Scientist: The target is the sugar-non-specific nuclease inhibitor NuiA-like protein from Pontibacter, perhaps only one domain of it.
Target sequence: MDKALLQQELEKAAEGLLFMSETDAPLQFYYHETATAEPVDEELIATLAGKTAGKEVVTEDLTHFFRNMTNPHPDAGEEMLANAGKFQKLVATLQEHLTEVTVYKIQEQATKVLILGKTASGAIAGYETLVVET
Starting binder: SRAYEILKRLVREFKEYMIEIAEEGVDENALDRVDDKLNELADKLLEEAGLTPDDPIFKDFDKRMNNLRRKFKEAAGSPGPVEILKQMFYNQ

Structure prediction before any mutation:
């Protein structure tokens, strides 16, 4: 799948959704073209997520990161329950088009979050969002 | 920064207060009590951190607190507000 089609599918899946924290934030398409001669591996992905000393970048499993969005309390309101289905589809869309999808959290006052996997062509793609939790 | 640490403490205090209200039982006065607490904690941040309302740290605090208030109001309209608030506030 080329970049344009991937972007369309990922943006469609994220349309109208906000990742809910103390500051609700949209999920913005992220794409990184790899250098022709460089291998794409987990070390490169961690570097792009801003890992410098290991303590500033934390990884998280994709389904665990989204657990409260995809699996809200059963008594939640209609909007939260409707968004749950959309988040489930968003996670499925990531897993359909990308491999090794991992969540990278760069710990600052507001945590920058990169949800990244590998494309079939070896590029790195997914979402960027912002999470604020105390 | 010192101001940001105070901000984090007060946000945590607000979340705990809203959980306590839900545990007592959400009544017709619950949102007013939440609003009073929000204003109290906003004044505390200004005083303890020596900020003005124009400071970016205070604007950040106000945005977080109003978003949390909105989530409380949404949960309060549901049959199980305590469990919903814990999921929203503590990722549980």
């Amino acid at each position: 799948m080329d970049k344009a089609l991937l972007q369309q599918e990922l943006e469609k899946a994220a349309e109208g959704l906000l990742f809910m924290s103390e500051t609700d934030a949209p999920l913005q398409f992220y794409y990184h073209e790899t250098a022709t001669a460089e291998p794409v591996d987990e070390e490169l992905i961690a570097t792009l997520a801003g890992k410098t000393a290991g303590k500033e970048v934390v990884t998280e499993d994709l389904t665990h990161f989204f657990r409260n969005m995809t699996n809200p309390h059963p008594d939640a309101g209609e909007e939260m329950l409707a968004n749950a289905g959309k988040f489930q589809k968003l996670v499925a869309t990531l897993q359909e088009h990308l491999t090794e999808v991992t969540v990278y959290k760069i710990q600052e006052q507001a945590t920058k979050v990169l949800i990244l996997g590998k494309t079939a062509s070896g590029a790195i793609a997914g979402y960027e969002t912002l999470v604020v939790e105390t | 920064s010192r101001a940001y640490e105070i901000l984090k403490r007060l946000v945590r205090e607000f979340k705990e207060y809203m959980i306590e209200i839900a545990e007592e039982g959400v009544d017709e006065n619950a949102l007013d009590r939440v609003d009073d607490k929000l204003n109290e904690l906003a004044d505390k941040l200004l005083e303890e951190a020596g900020l003005t309302p124009d400071d970016p740290i205070f604007k950040d605090f106000d945005k977080r607190m109003n978003n949390l208030r909105r989530k409380f109001k949404e949960a309060a309209g549901s049959p199980g507000p305590v469990e919903i608030l814990k999921q929203m506030f503590y990722n549980q």
Nobody has measured binding here: structures and effects alike come from a structure prediction model. The first design carries two substitutions on helix 3 of the binder, arginine 64 to leucine and arginine 70 to glutamate. Arg64 packs against the target's Glu22 and Val132 and forms a salt bridge with Glu22; Arg70 forms one with the target's Asp24. Is predicted binding better or worse than the starting design's?

Colleague: Much worse, by the prediction, so the starting design remains the incumbent. The model settles on no trustworthy pose, so there are no new contacts to read. Losing positive charge opposite two target acids probably hurts, but the pair can't tell us which substitution matters more.

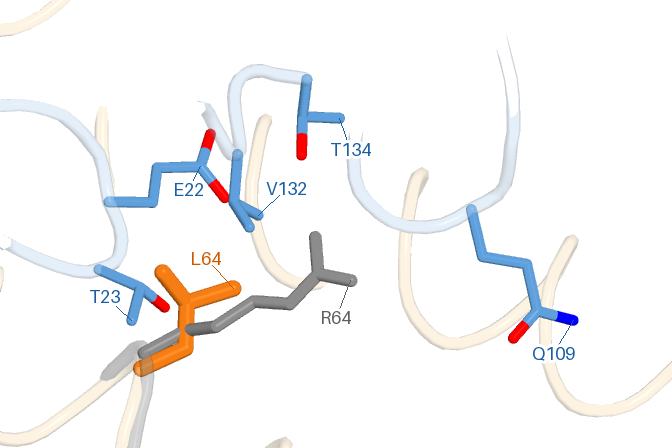
Arginine 64 to leucine near the target's Glu22, Val132 and Thr134, with the old side chain in gray, the new one in orange and the target's residues in blue. These views use one predicted model apiece and draw its polar contacts as dashes; the discussion ignores those that don't recur across predictions.

Scientist: Next, on helix 4, glutamine 87 to glutamate. The Gln87 side chain hydrogen-bonds to the target's Asn68 and to the backbone of Asn71 and His73, and packs on Asn68 and Pro72. Its own backbone also bonds to Asn68. Does predicted binding go down?

Colleague: Yes, it is predicted to go down, and the incumbent stays. Again the pose is too uncertain to show what Glu87 touches. A likely reason is that a negative charge replaces a neutral amide that suits this polar patch.

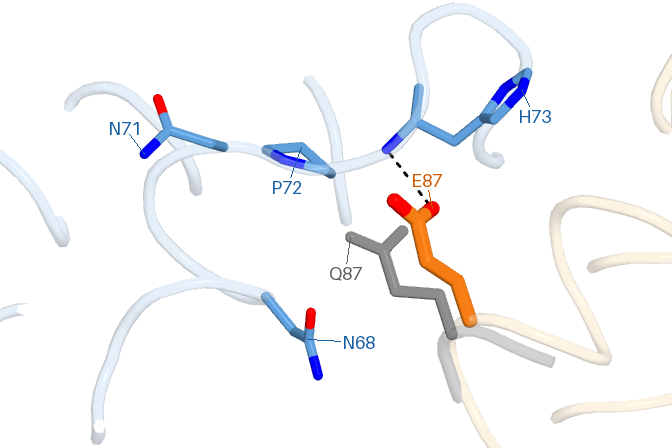
Glutamine 87 to glutamate, beside the target's Asn68, Asn71, Pro72 and His73.

Scientist: On helix 1, Lys15 forms a salt bridge with the target's Glu22, and its side chain hydrogen-bonds to the backbone of Thr134. Does lysine 15 to valine raise predicted binding?

Colleague: It doesn't; the model expects weaker binding, and the incumbent is unchanged. No reliable pose emerges for Val15. Valine has neither charge nor a polar group, so it presumably can't replace either interaction.

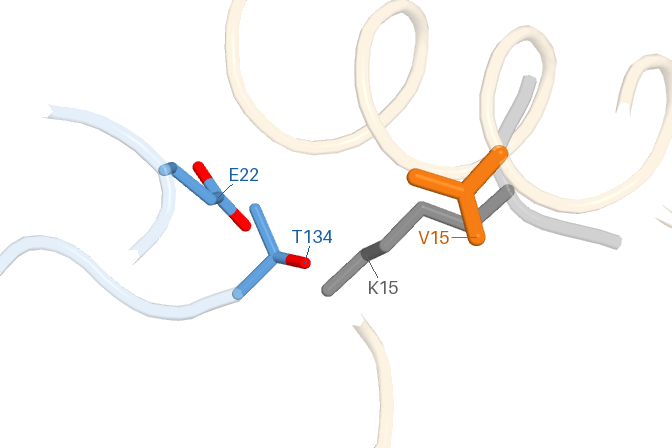
Lysine 15 to valine, beside the target's Glu22 and Thr134.

Scientist: Tyr90 sits in the loop near the binder's C-terminus and has no steady contact with the target. Good or bad for predicted binding: tyrosine 90 to arginine?

Colleague: Good, and by a large margin in the prediction. This design becomes the incumbent, so Arg90 is carried forward. Arg90 forms salt bridges with the target's Glu60 and Glu133, packs on Phe19 and Glu133, and hydrogen-bonds to the backbone of Phe65. It does sit near a like charge, Arg67. The new charge pairs probably explain much of the gain, though the whole pose shifts too: Arg64 leaves Glu22 and now hydrogen-bonds to Thr134 and the backbone of Gln109.

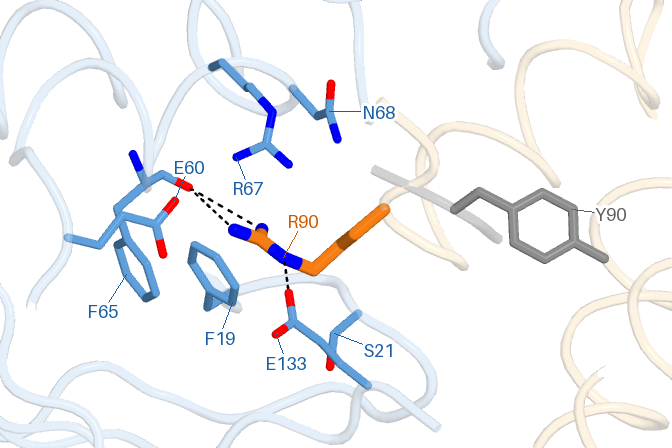
Tyrosine 90 to arginine, among the target's Phe19, Glu60, Phe65, Arg67 and Glu133.

Scientist: With Arg64 in that new role, does arginine 64 to leucine, on its own this time, weaken predicted binding?

Colleague: Yes, it is predicted to do so severely, and the incumbent stays. Leu64 packs on the target's Glu22, Thr23 and Val132, but both hydrogen bonds are gone. A greasy side chain can't make them, which likely outweighs the added packing.

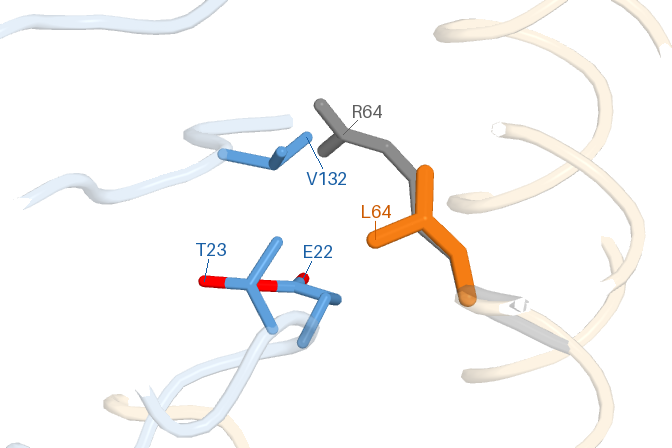
Arginine 64 to leucine, beside the target's Glu22, Thr23 and Val132.

Scientist: Now a pair: lysine 15 to proline and methionine 88 to isoleucine. Lys15 still has its salt bridge with the target's Glu22 and its bond to the backbone of Thr134. Met88, on helix 4, shares a backbone-to-backbone hydrogen bond with Glu22. Is this design predicted better or worse than the incumbent?

Colleague: Far worse, according to the model, so neither substitution is kept. The pose can't be trusted, and the pair can't be untangled. Proline is a poor fit inside a helix and gives up lysine's charge, so it may well contribute.

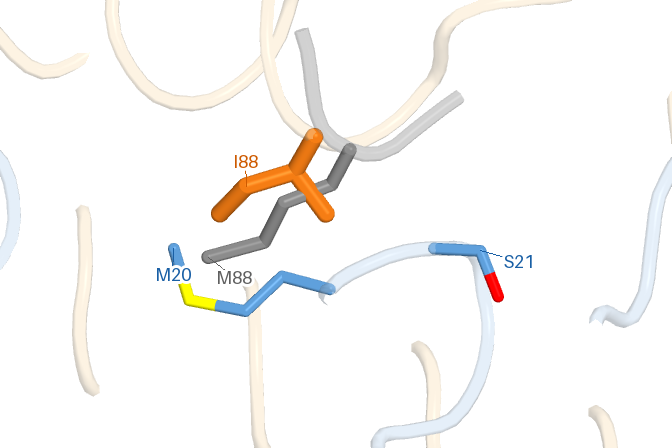
Methionine 88 to isoleucine, beside the target's Met20 and Ser21.

Scientist: Take position 88 alone, then: methionine 88 to leucine, with the same backbone bond to the target's Glu22 at stake. Does predicted binding go down?

Colleague: No, it is predicted to go up. Leu88 joins the incumbent alongside Arg90. The leucine packs on the target's Met20 and Ser21, and this extra nonpolar contact plausibly helps. The binder's Glu74 also no longer crowds the target's Asp24, which has the same charge.

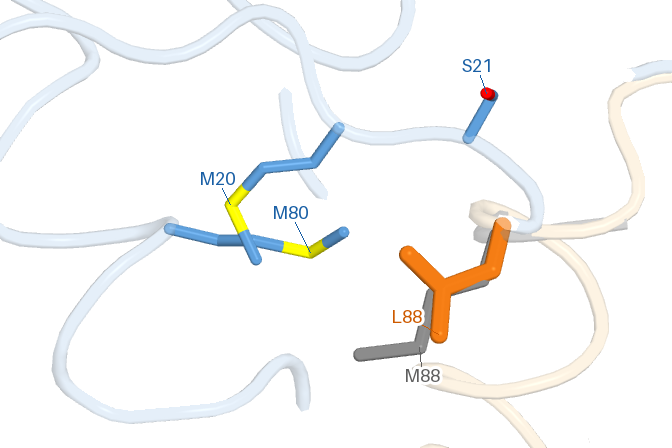
Methionine 88 to leucine, beside the target's Met20, Ser21 and Met80.

Scientist: Another pair: isoleucine 84 to threonine and arginine 90 to methionine. Ile84, on helix 4, packs on the target's Ala76 and Gly77. Arg90 keeps its salt bridges with Glu60 and Glu133 and its other contacts, and its backbone now also bonds to Arg67. Does the pair raise predicted binding?

Colleague: It doesn't; the model has binding falling sharply, and the incumbent holds. Thr84 still packs on Ala76 and gains a hydrogen bond to the backbone of Gly77, while Met90 finds no steady contact. The pose shifts, and Arg64 returns to Glu22. Methionine can't form salt bridges, a probable part of the loss, but the pair doesn't settle the shares.

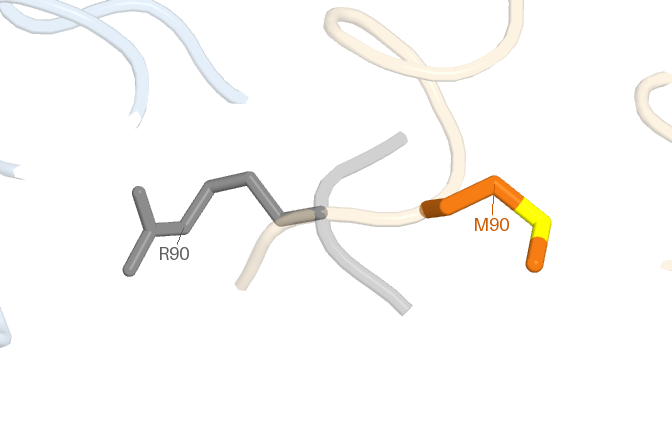
Arginine 90 to methionine, with no target residue close enough to be drawn.

Scientist: Back to Arg64, which bonds to Thr134 and the backbone of Gln109 on the target. Good or bad for predicted binding: arginine 64 to isoleucine?

Colleague: Bad, with a large predicted loss; the incumbent stays. Like leucine, Ile64 packs on the target's Glu22, Thr23 and Val132 and makes neither hydrogen bond. The lack of any polar group is again the likely problem.

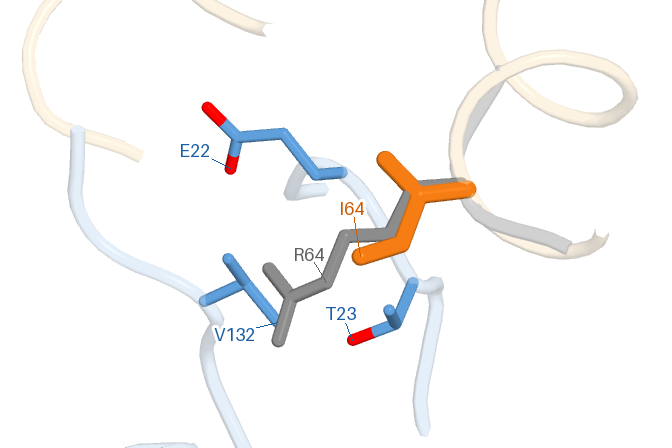
Arginine 64 to isoleucine, beside the target's Glu22, Thr23 and Val132.

Scientist: Does valine 11 to alanine together with arginine 90 to methionine weaken predicted binding? Val11, on helix 1, packs on the target's Thr134, and Arg90 has the acid pairs already described.

Colleague: Yes, heavily, in the model's view, and the incumbent is unchanged. Ala11 makes only faint contact with Glu22 and Thr134, Met90 has no steady contact, and the pose shifts again. Lost charge at 90 is a fair suspect, but the smaller residue at 11 can't be cleared.

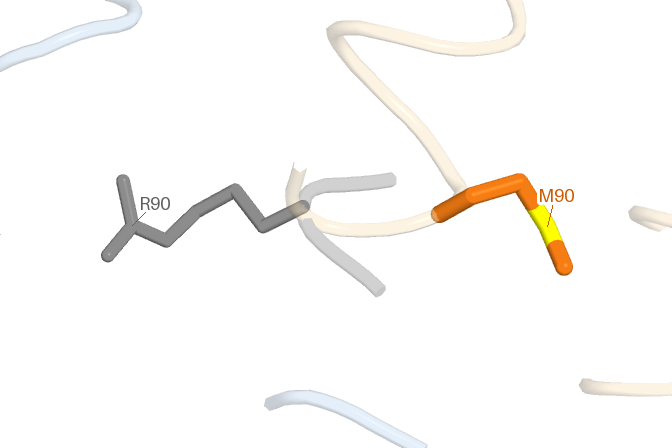
Arginine 90 to methionine in the design that also carries alanine 11, with no target residue close enough to be drawn.

Scientist: Then test position 90 by itself, with arginine 90 to phenylalanine. That puts an aromatic ring where Arg90 pairs with the target's Glu60 and Glu133. Better or worse than the incumbent?

Colleague: Much worse, as predicted, so Arg90 stays. Phe90 has no steady contact with the target, and Arg64 swings back to Glu22. With nothing else substituted, the loss traces to this position. An uncharged ring probably can't stand in for arginine beside two acids.

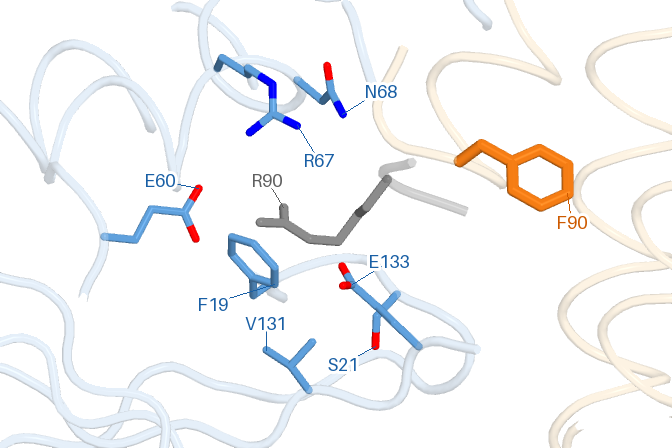
Arginine 90 to phenylalanine, near the target's Phe19, Glu60, Arg67 and Glu133.

Scientist: At 64, both replacements tried singly were greasy. Threonine is polar. After arginine 64 to threonine, does predicted binding go down, given the bonds to Thr134 and the backbone of Gln109?

Colleague: Yes, a long way down in the prediction, and the incumbent remains. Thr64 only packs on the target's Glu22. It can hydrogen-bond in principle, but it is short and uncharged, so it likely can't do arginine's work.

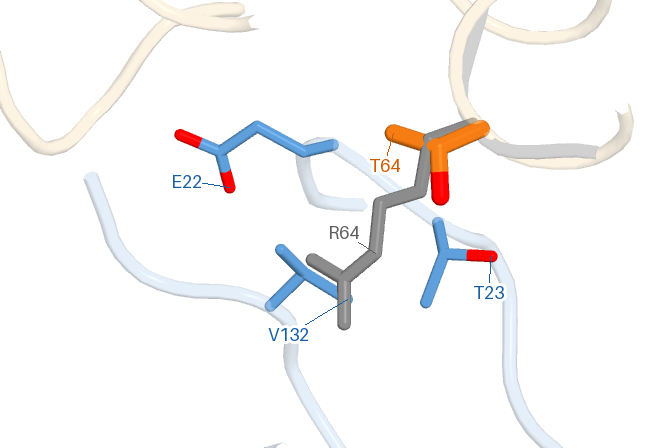
Arginine 64 to threonine, beside the target's Glu22, Thr23 and Val132.

Scientist: Next to it on helix 3, Lys71 forms a salt bridge with the target's Asp24, hydrogen-bonds to the backbone of Ser21 and packs on Thr23. Does lysine 71 to histidine raise predicted binding?

Colleague: No, it is predicted to lower it greatly; the incumbent stays. His71 packs on the target's Met20 instead, and the earlier contacts vanish. Histidine is shorter and mostly uncharged at neutral pH, which may be why it can't replace lysine beside an acid.

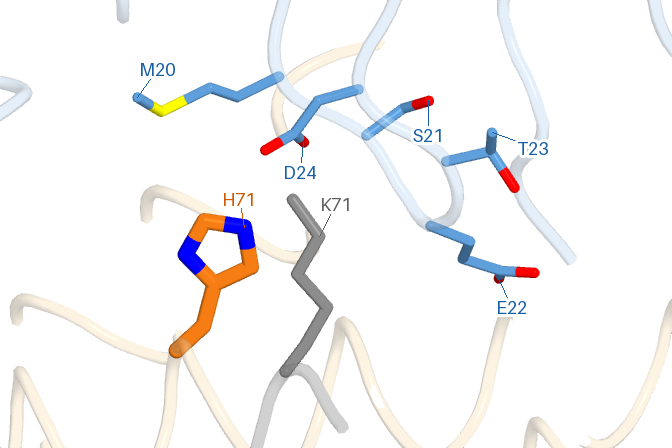
Lysine 71 to histidine, among the target's Met20, Ser21, Thr23 and Asp24.

Scientist: Good or bad for predicted binding: isoleucine 84 to threonine with asparagine 91 to tyrosine? Ile84 packs on the target's Ala76 and Gly77; Asn91, in the C-terminal loop, has no steady contact.

Colleague: Good; the model predicts a clear improvement, and both substitutions enter the incumbent. Thr84 hydrogen-bonds to the backbone of Gly77, which may help, while Tyr91 still touches nothing steadily. Nearby, the binder's Pro79 packs on Asp75 and the backbone of Gln92 bonds to Arg67. Neither substitution can claim the gain alone.

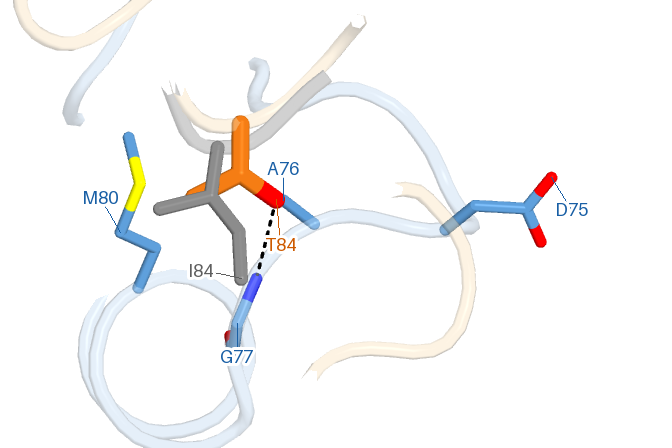
Isoleucine 84 to threonine, near the target's Asp75, Ala76, Gly77 and Met80.

Scientist: Does lysine 15 to glutamate weaken predicted binding? Lys15 packs on and pairs with the target's Glu22, and bonds to the backbone of Thr134.

Colleague: Yes, and the predicted drop is large; the incumbent stays. Glu15 faces Glu22, so repulsion between like charges most likely replaces attraction.

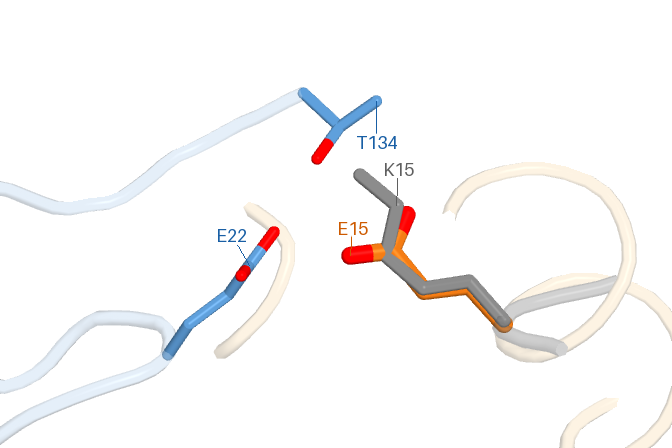
Lysine 15 to glutamate, beside the target's Glu22 and Thr134.

Scientist: Also on helix 1, Arg12 packs on the target's Thr134. With arginine 12 to valine, is the design predicted better or worse than the incumbent?

Colleague: Neither; the prediction is about level, and the incumbent is kept. Val12 only grazes Thr134. Arg12 has no charge partner on the target, so perhaps little is lost.

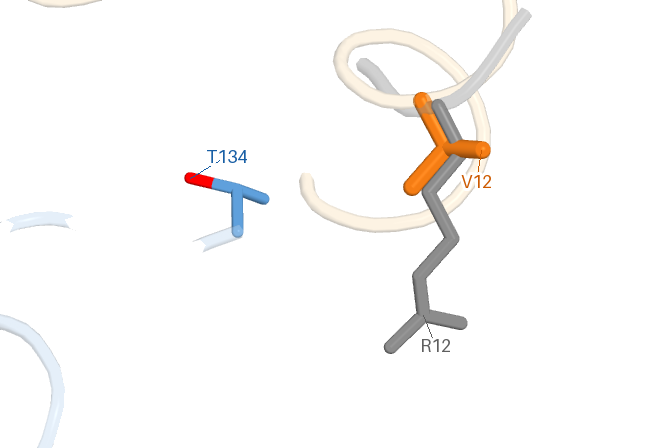
Arginine 12 to valine, beside the target's Thr134.

Scientist: Consider leucine 88 to alanine with arginine 90 to serine. Leu88 packs on the target's Met20 and shares a backbone bond with Glu22; Arg90 pairs with Glu60 and Glu133. Does predicted binding go down?

Colleague: Yes, far down by the model's reckoning, and neither is adopted. Ala88 has slight contact with the target's Met80, and Ser90 with Asn68. Both new side chains are small, and serine has no charge, so lost packing and lost salt bridges may both count; the pair doesn't separate them.

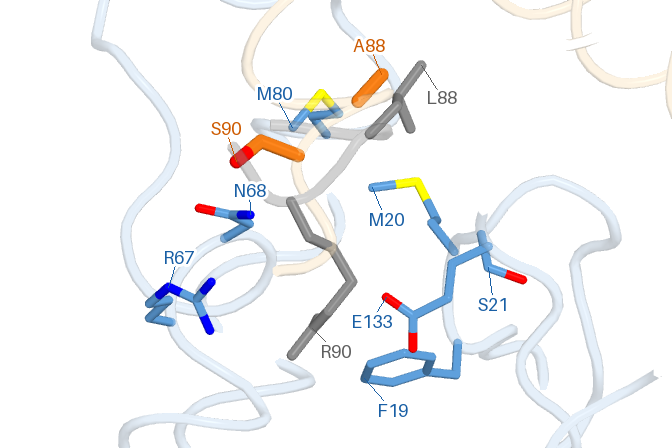
Leucine 88 to alanine and arginine 90 to serine, among the target's Phe19, Met20, Met80 and Glu133.

Scientist: Arg70 forms a salt bridge with the target's Asp24. Does arginine 70 to glutamine raise predicted binding?

Colleague: It doesn't; predicted binding is flat, and the incumbent stands. Gln70 has no steady contact with the target. Lys71 also pairs with Asp24, which perhaps makes Arg70's charge dispensable.

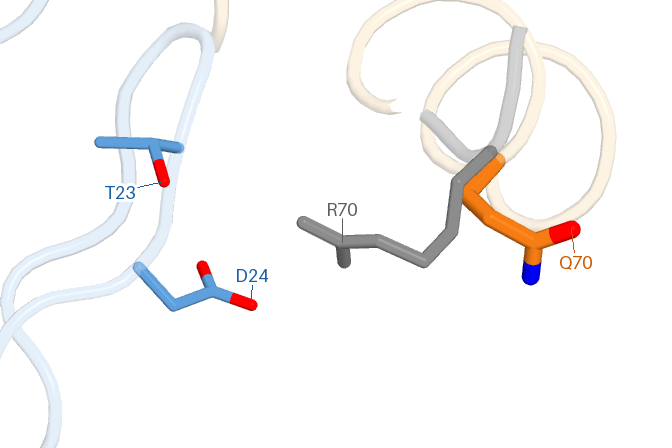
Arginine 70 to glutamine, beside the target's Thr23 and Asp24.

Scientist: So which design is best overall, and what does it carry?

Colleague: The incumbent, with threonine 84, leucine 88, arginine 90 and tyrosine 91. It is predicted to bind far better than the starting design, though whether it truly binds is unknown.
Best design: SRAYEILKRLVREFKEYMIEIAEEGVDENALDRVDDKLNELADKLLEEAGLTPDDPIFKDFDKRMNNLRRKFKEAAGSPGPVETLKQLFRYQ

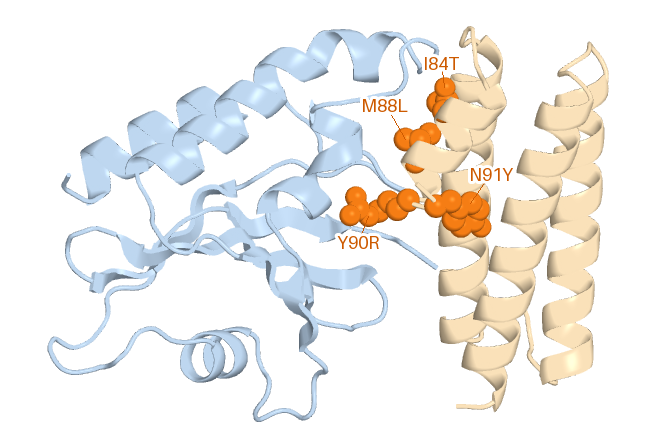
The whole complex, with the target in pale blue, the binder in pale orange and the side chains that differ from the start as orange spheres.

Scientist: What does this target want from a binder?

Colleague: The predictions favor long, positively charged side chains facing its acids. Arginine at 90, near Glu60 and Glu133, is the clearest case: phenylalanine alone loses heavily, and the designs with methionine or serine there fare no better, though each carries a second substitution. Keep arginine at 64, where leucine, isoleucine and threonine all fail in the model. Keep lysine at 15, near Glu22: valine and especially glutamate are predicted to hurt, and proline appears only in a losing pair. Lysine is also favored at 71, near Ser21 and Asp24, although only histidine was tried.

On helix 4, the predictions favor neutral, polar glutamine over glutamate at 87, and leucine over methionine at 88, against Met20. Threonine at 84 looks suitable beside Gly77, but its gain came together with tyrosine 91. Positions 12 and 70 look tolerant of the one uncharged replacement tried at each on its own. Above all, avoid negative charge at 15, and avoid greasy or short replacements for the arginines at 64 and 90.